Q: The target is a rhodanese-like domain-containing protein from Fodinibius.

Target sequence: MQRISATHLHDRMTSENRPVLINALSEEAFEAKRIPGSINITEHNLECATNVIPDKDQDIVVYCANADCDASPKLAEKLTEMGYNNVWDFEEGLAGWRSEGYRLTGTDVS

Starting nanobody, numbered sequentially: QVQLVESGGGLVQAEGSLRLSCLVSGDISSEYYMGWYRQAPGKQREFVARISSYGSTRYADSVRGRFTISKDNSKKTLYLQMGSLQPEDTAVYYCRLAGYKVYWGQGTQVTVSS

This is the structural model for those sequences.
């Protein structure tokens, strides 16, 4: 599984070649705290991915809470099996994003 | 600055072979996807194959078993070995690098005659 660091993800999110950024956590966790520009897709509603991301060549980055969370690598693998050609795992997740000082958004973020 | 330069295209008879090269100049991130895409006249650009920085490959169904993607890290070069070529493979072939940014090459023409 191809990995992406927090600094590379931040650069990509602020560029013209922005990937689709997927938060693999529960809907409740997503609403509370997320990387700006994320959408929420989990293994429970994975079939929705084809409607939301119809282009199989779209770059996709998946993340969850931290490096110990396996929701993101599992979801990234499933998306690859569905035919998405350029899937990345941001394994450091919210923890890595916060440790670099990058902004989060959500109901629990001040 | 990253530049991608394709080469190796040309005219070949059906069932023939070609090897495309994509030379990368500039600084490449340690994590990336590199790939080949192609565009026939009047059609949309379509995926052919890609390889990750770790060597994981994927192929379009139409080329699986006939084409092989590979890379040489020391030469900063991506390859596409094309075998059992058919007239339907006629297209401009483009190299793509997705790393810090997304880059495309200028393309190289492949023409397969019957």
């Amino acid at each position: 599984m191809q990995r992406i660091s927090a600094t590379h993800l931040h650069d990509r999110m602020t560029s013209e070649n922005r990937p689709v950024l997927i938060n693999a956590l529960s809907e409740e966790a997503f609403e509370a705290k997320r990387i700006p520009g994320s959408i929420n897709i989990t293994e429970h509603n994975l079939e929705c991915a084809t409607n939301v991301i119809p282009d199989k060549d779209q770059d996709i980055v998946v993340y969850c809470a931290n490096a110990d969370c396996d929701a993101s690598p599992k979801l990234a693998e499933k998306l690859t099996e569905m035919g998405y050609n350029n899937v990345w795992d941001f394994e450091e997740g919210l923890a890595g994003w916060r440790s670099e000082g990058y902004r989060l958004t959500g109901t629990d973020v001040s | 600055q990253v530049q991608l330069v394709e080469s190796g295209g040309g005219l070949v008879q059906a069932e023939g072979s070609l090897r495309l090269s994509c030379l990368v100049s500039g600084d490449i991130s340690s994590e990336y996807y590199m790939g080949w895409y192609r565009q026939a006249p009047g059609k949309q650009r379509e995926f052919v194959a890609r390889i990750s920085s770790y060597g994981s490959t994927r192929y379009a169904d139409s080329v699986r078993g006939r084409f092989t993607i590979s890379k040489d890290n020391s030469k900063k070069t991506l390859y596409l070995q094309m075998g059992s070529l058919q007239p339907e493979d006629t297209a401009v072939y483009y190299c793509r690098l997705a790393g810090y940014k997304v880059y495309w090459g200028q393309g190289t023409q492949v023409t397969v005659s019957s």

A: Every structure and outcome here is computed, and none of these binders has been made or tested.

Q: The first trial is Y33N+Y54W. Tyr33 in CDR1 packs against the target's Gln2, Asn86, Val87 and Trp88 and hydrogen-bonds to Val87's backbone; Tyr54 in CDR2 contacts target Gln2 and Arg3. Does this weaken binding?

A: Yes, it is predicted to be far weaker, with no reliable pose. Small, polar asparagine may cover Trp88 poorly, though either replacement could be responsible. The start remains the reference, our best design so far.

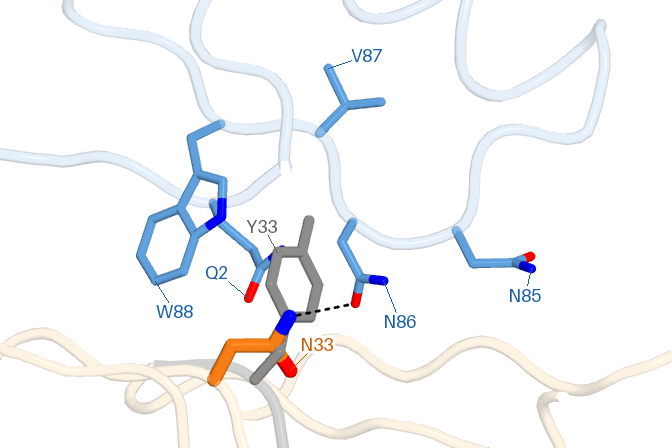
Y33N near target Gln2, Asn86 and Trp88, with the old side chain gray, the new one orange and target residues blue. The close-ups each come from a single predicted structure, whose polar contacts are dashed; the text goes by what most predictions agree on, which may be fewer bonds.

Q: Ser53 in CDR2 hydrogen-bonds to target Gln2, and Arg96 in CDR3 forms a salt bridge with target Asp59. True or false: S53D+R96S would favor binding.

A: False; it is predicted to disfavor binding heavily, leaving the docking uncertain. Serine cannot keep the salt bridge, but the two effects are not separated.

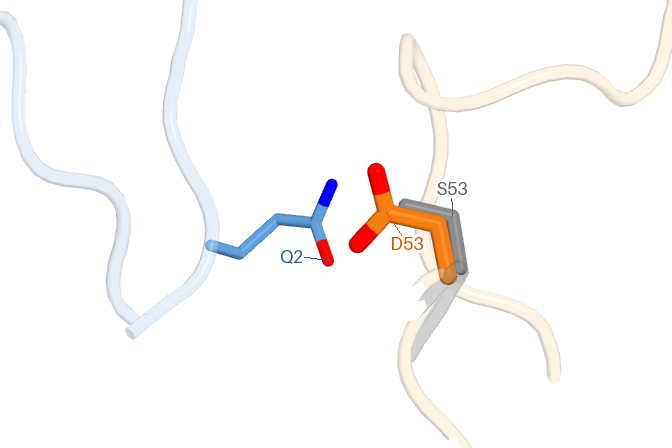
S53D overlaid on the reference pose beside target Gln2.

Q: Comment on R96L alone, which changes that same partner of Asp59.

A: It strongly disfavors predicted binding, and no dependable pose emerges. Leucine is shorter and uncharged, so the acidic target residue probably needs a positive partner.

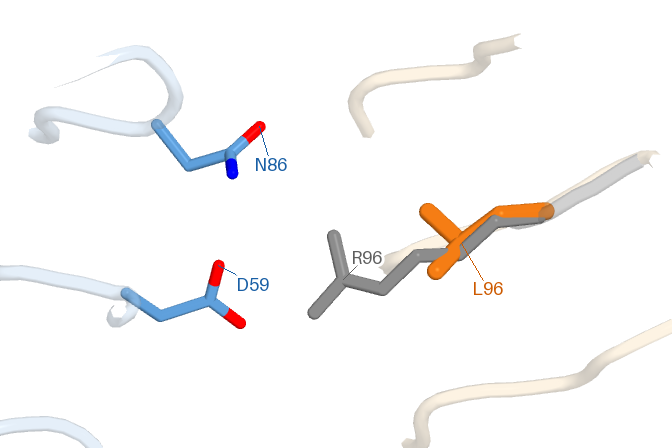
R96L overlaid on the reference pose near target Asp59 and Asn86.

Q: Gly99 in CDR3 only grazes the target's Arg12 and Trp88. Would ordering G99S give me a better binder?

A: Yes, a better one is predicted, and it becomes the reference. Ser99 hydrogen-bonds to target His8 through its own backbone, so the benefit may be indirect, perhaps from how the loop settles.

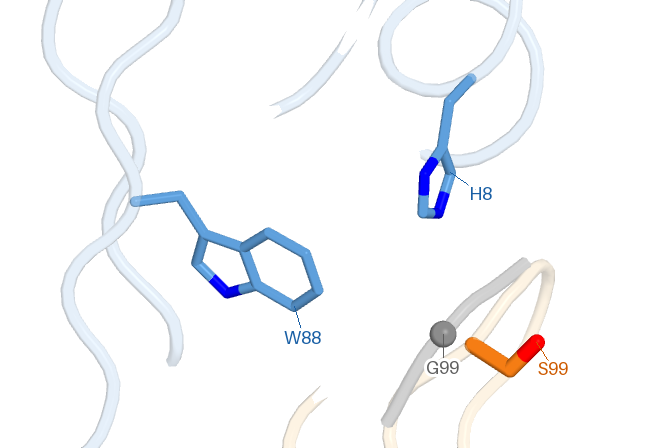
G99S near target His8 and Trp88.

Q: Tyr33 still lies against target Gln2 and the Asn86 to Trp88 stretch. Does Y33P improve binding, or is it a liability?

A: It's a severe predicted liability, with no trustworthy placement. Proline offers less surface and restricts the backbone, which may distort CDR1.

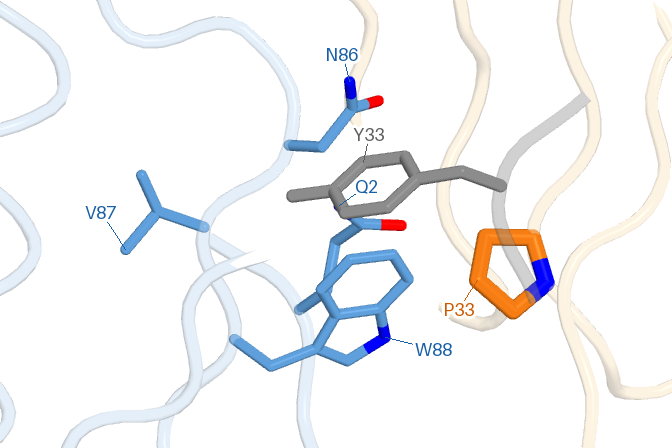
Y33P near target Gln2, Asn86, Val87 and Trp88.

Q: Its CDR1 neighbor Tyr32 only brushes target Gln2 and Trp88. Does Y32P weaken binding?

A: Yes, greatly in the prediction, and the pose is unresolved. Such light contacts don't explain that; proline may disturb the loop's shape.

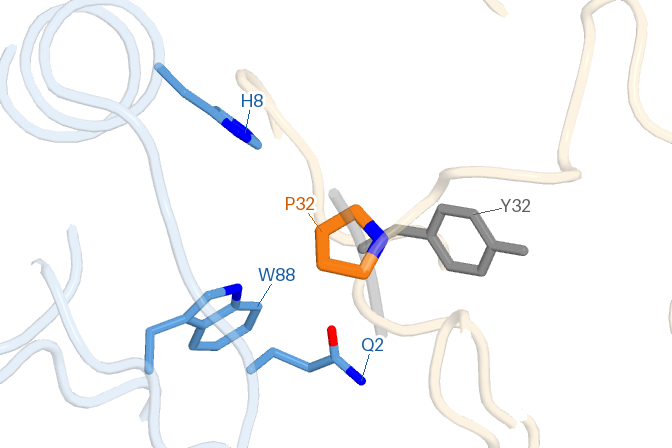
Y32P near target Gln2, His8 and Trp88.

Q: In the reference, CDR1's Glu31 touches target Ile4 and hydrogen-bonds to His8 and Ser5's backbone, while Tyr33 keeps its contacts. True or false: E31Y+Y33L would favor binding.

A: False; predicted binding falls. Tyr31 hydrogen-bonds to target Arg3 and rests on Arg3, Ile4 and Ser5, but loses the glutamate's hydrogen bonds. Leu33 retains target Gln2, Asn86 and Trp88 but not Val87. Either change could account for the drop.

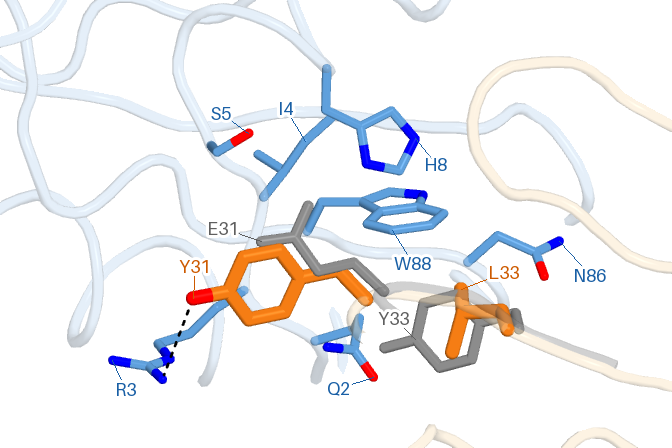
E31Y+Y33L near target Arg3, Ser5, His8 and Trp88.

Q: Ser99's backbone hydrogen-bonds to target His8. How does S99L affect binding?

A: It disfavors modelled binding. The backbone bond moves to target Arg12, and the binder's Ser53 loses its backbone bond to target Gln2, despite new contacts elsewhere. The bulkier side chain may shift how the nanobody sits.

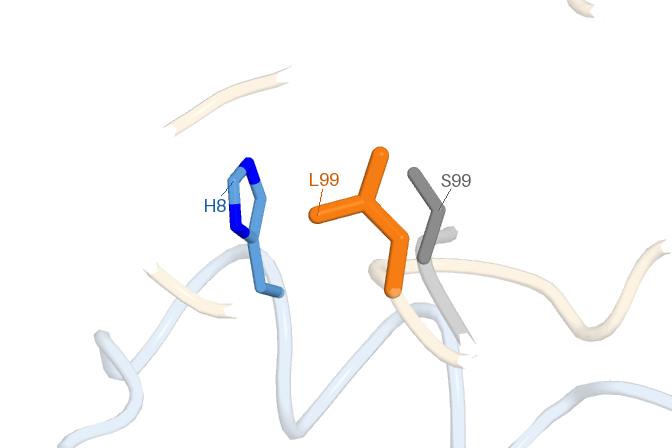
S99L beside target His8.

Q: Ser52 in CDR2 rests against target Gln2, and Tyr100 in CDR3 against target His8. Would S52Q+Y100F be a better binder to order?

A: No, a far worse one is expected, without a credible pose. Glutamine adds length and phenylalanine removes a hydroxyl, but the pairing hides which matters.

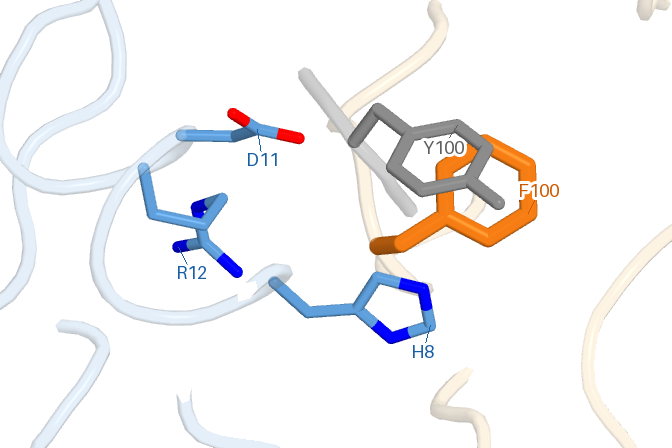
Y100F near target His8, Asp11 and Arg12.

Q: S52Q+R96Y changes the residues contacting target Gln2 and Asp59. Improvement or liability?

A: A major predicted liability, with no settled docking. Losing the salt bridge could suffice, as R96L suggests, so Gln52's role stays uncertain.

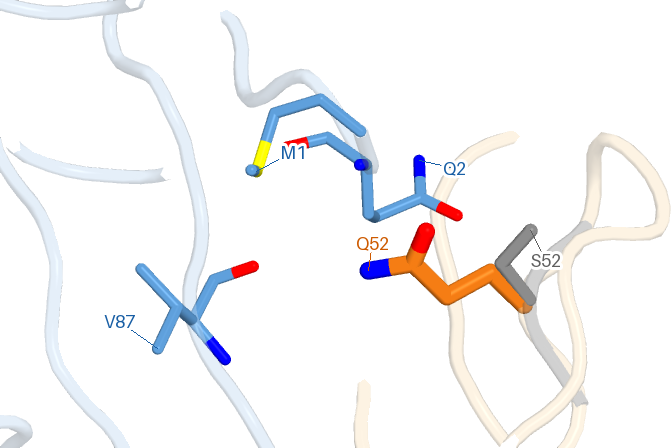
S52Q overlaid on the reference pose near target Met1, Gln2 and Val87.

Q: Next is Y33I+R58K. Tyr33 covers the target patch around Trp88; Arg58 in CDR2 touches target Gly83 and hydrogen-bonds to Asn85 and Thr80's backbone. Is this a weaker binder?

A: No, it is predicted to be far stronger and becomes the reference. Ile33 packs against target Gln2, Asn86 and Trp88, so the bond to Val87 appears dispensable. Lys58 touches target Thr80 and keeps the Asn85 bond, while the binder's Glu31 gains contact with target Ser5. A compact hydrophobic residue may seat well against Trp88, but the credit belongs to the pair.

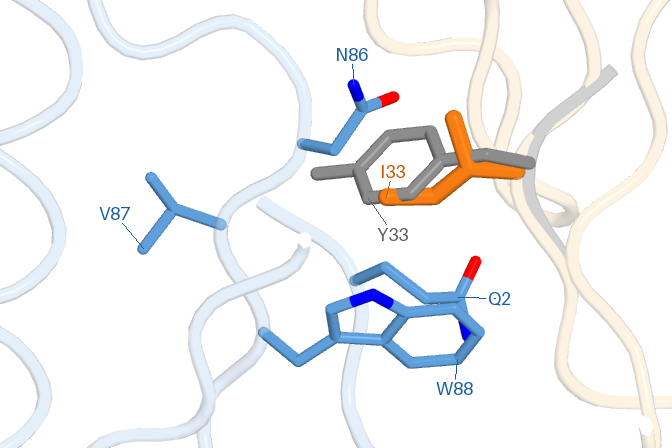
Y33I near target Gln2, Asn86, Val87 and Trp88.

Q: Ser52 touches target Gln2, and Ala98 in CDR3 scarcely reaches target Arg12, Asp59 and Trp88. True or false: S52D+A98S would favor binding.

A: True, as predicted, and this is the new reference. Asp52 still touches Gln2, while Ser98 hydrogen-bonds to both Arg12 and Asp59. A hydroxyl can donate and accept, which plausibly suits these oppositely charged neighbors, though its contribution is not isolated.

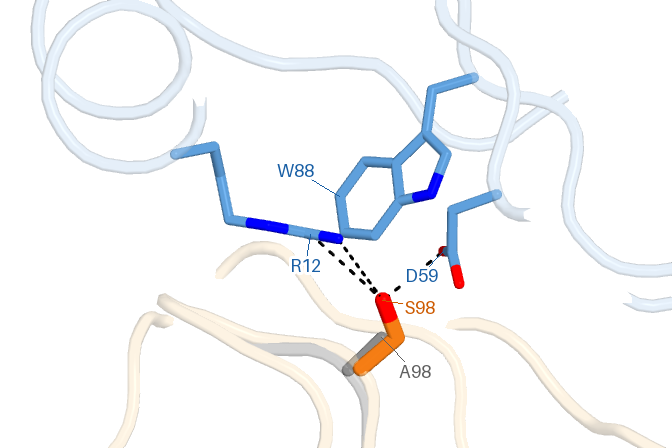
A98S near target Arg12, Asp59 and Trp88.

Q: Ile33 contacts target Gln2, Asn86 and Trp88; Tyr100 rests on target His8, with a backbone bond to Ser15. Comment on I33V+Y100R.

A: It sharply disfavors predicted binding. Arg100 gains a salt bridge to target Asp11 and a backbone bond to Asn17 but leaves His8. Val33 keeps only Trp88, and the binder's Glu31 loses its bonds to target Ser5. The new salt bridge apparently cannot offset these losses.

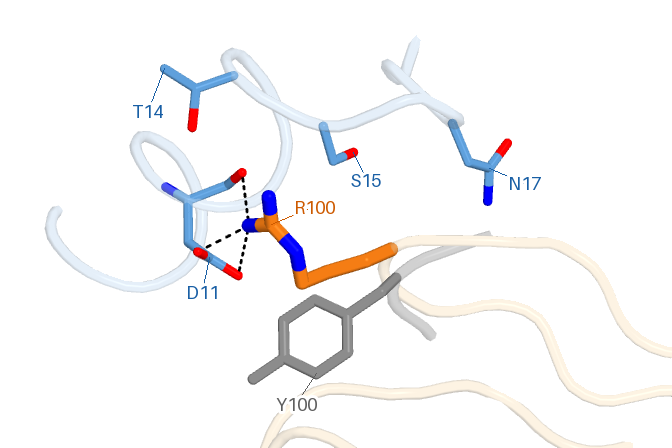
Y100R near target Asp11, Ser15 and Asn17, with the old binder overlaid on the new pose.

Q: Ile33 has those same contacts, and Tyr54 now lies against target Met1 and Gln2. Would ordering I33V+Y54L get me a better binder?

A: No, the prediction is worse. Val33 loses target Asn86, and Leu54 hardly reaches Met1 or Gln2. Both valine variants give up Asn86, suggesting that isoleucine's extra carbon matters, although neither changes it alone.

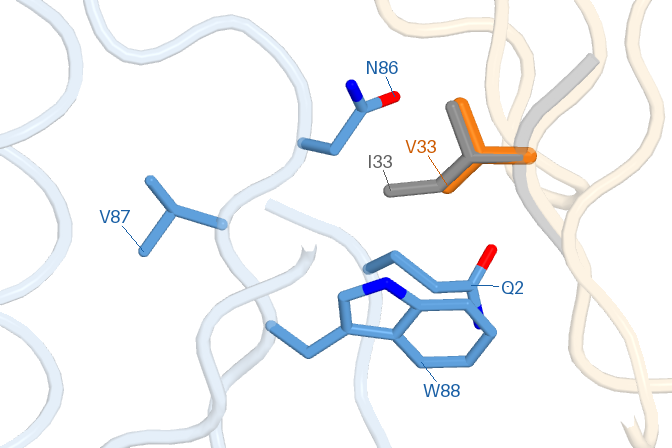
I33V near target Gln2, Asn86, Val87 and Trp88.

Q: Ser99's backbone now bonds to target His8 and Arg12. Does S99G help, or is it a liability?

A: Neither; predicted binding is about the same, so Ser99 stays. Glycine makes the same backbone bonds. Serine's earlier advantage seems to depend on context, perhaps because Ser98 now helps hold the loop.

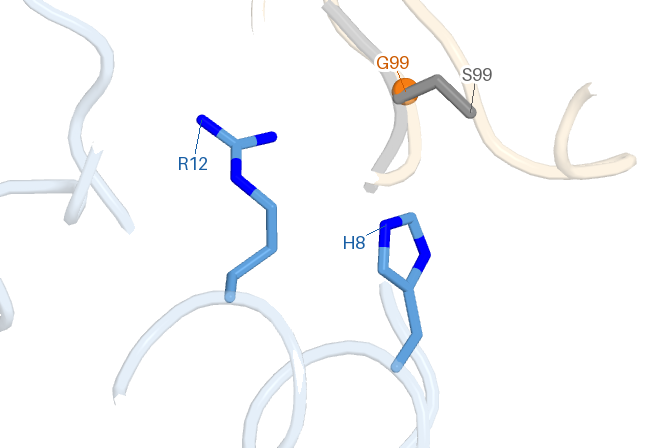
S99G beside target His8 and Arg12.

Q: Asp52 touches target Gln2, and Ser99 has those backbone bonds. Does D52Y+S99N weaken binding?

A: Yes, by a wide predicted margin, with no convincing pose. Both side chains grow, so crowding is plausible at either site.

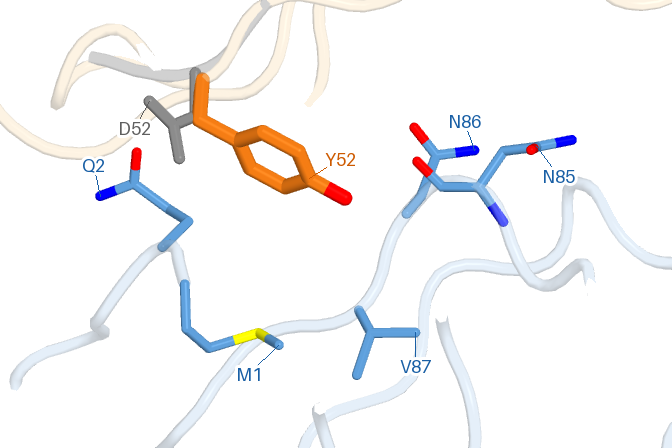
D52Y overlaid on the reference pose near target Met1, Gln2 and Asn86.

Q: Asp52 contacts target Gln2, and Tyr54 contacts target Met1 and Gln2. True or false: D52L+Y54K would favor binding.

A: False; predicted binding is essentially unaffected, and the reference stands. Lys54 makes no lasting contact, but Leu52 touches both Met1 and Gln2, possibly compensating for the lost ring.

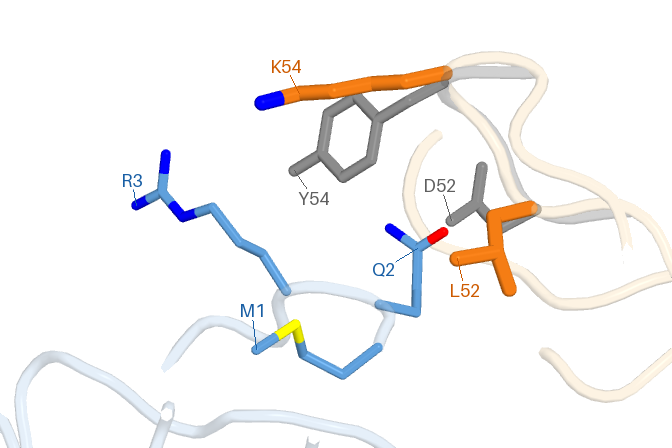
D52L+Y54K near target Met1, Gln2 and Arg3.

Q: Which design is best overall?

A: The one carrying Y33I+S52D+R58K+A98S+G99S, with a confidently modelled interface and far better predicted binding than the start.

Its sequence: QVQLVESGGGLVQAEGSLRLSCLVSGDISSEYIMGWYRQAPGKQREFVARIDSYGSTKYADSVRGRFTISKDNSKKTLYLQMGSLQPEDTAVYYCRLSSYKVYWGQGTQVTVSS

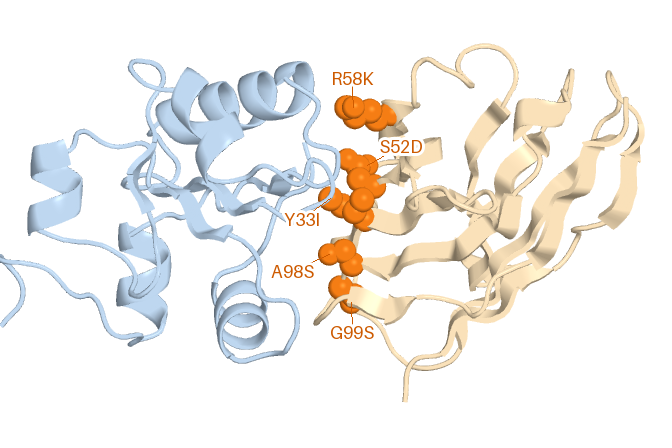
The final complex, with the target pale blue, the binder pale orange and side chains differing from the start as orange spheres.

Q: What does this target want from a binder?

A: The predictions favor a positive side chain, arginine, at binder position 96 facing target Asp59, and hydrophobic isoleucine at 33 against target Gln2, Asn86 and Trp88, paired with lysine at 58 beside target Asn85. They favor small residues in CDR3: serine at 98 between target Arg12 and Asp59, and serine or glycine at 99, whose backbone meets target His8 and Arg12.

The best model also keeps binder Glu31 bonded to target Ser5 and His8, Ser53 bonded to target Gln2, and Tyr100 against target His8. Binder positions 52 and 54 accept either aspartate with tyrosine or leucine with lysine.

In the binder, the predictions argue against losing Arg96, proline at 32 or 33, and bulk at 99. Asparagine or valine at 33 and glutamine or tyrosine at 52 also look unfavorable, though each appears only alongside another replacement.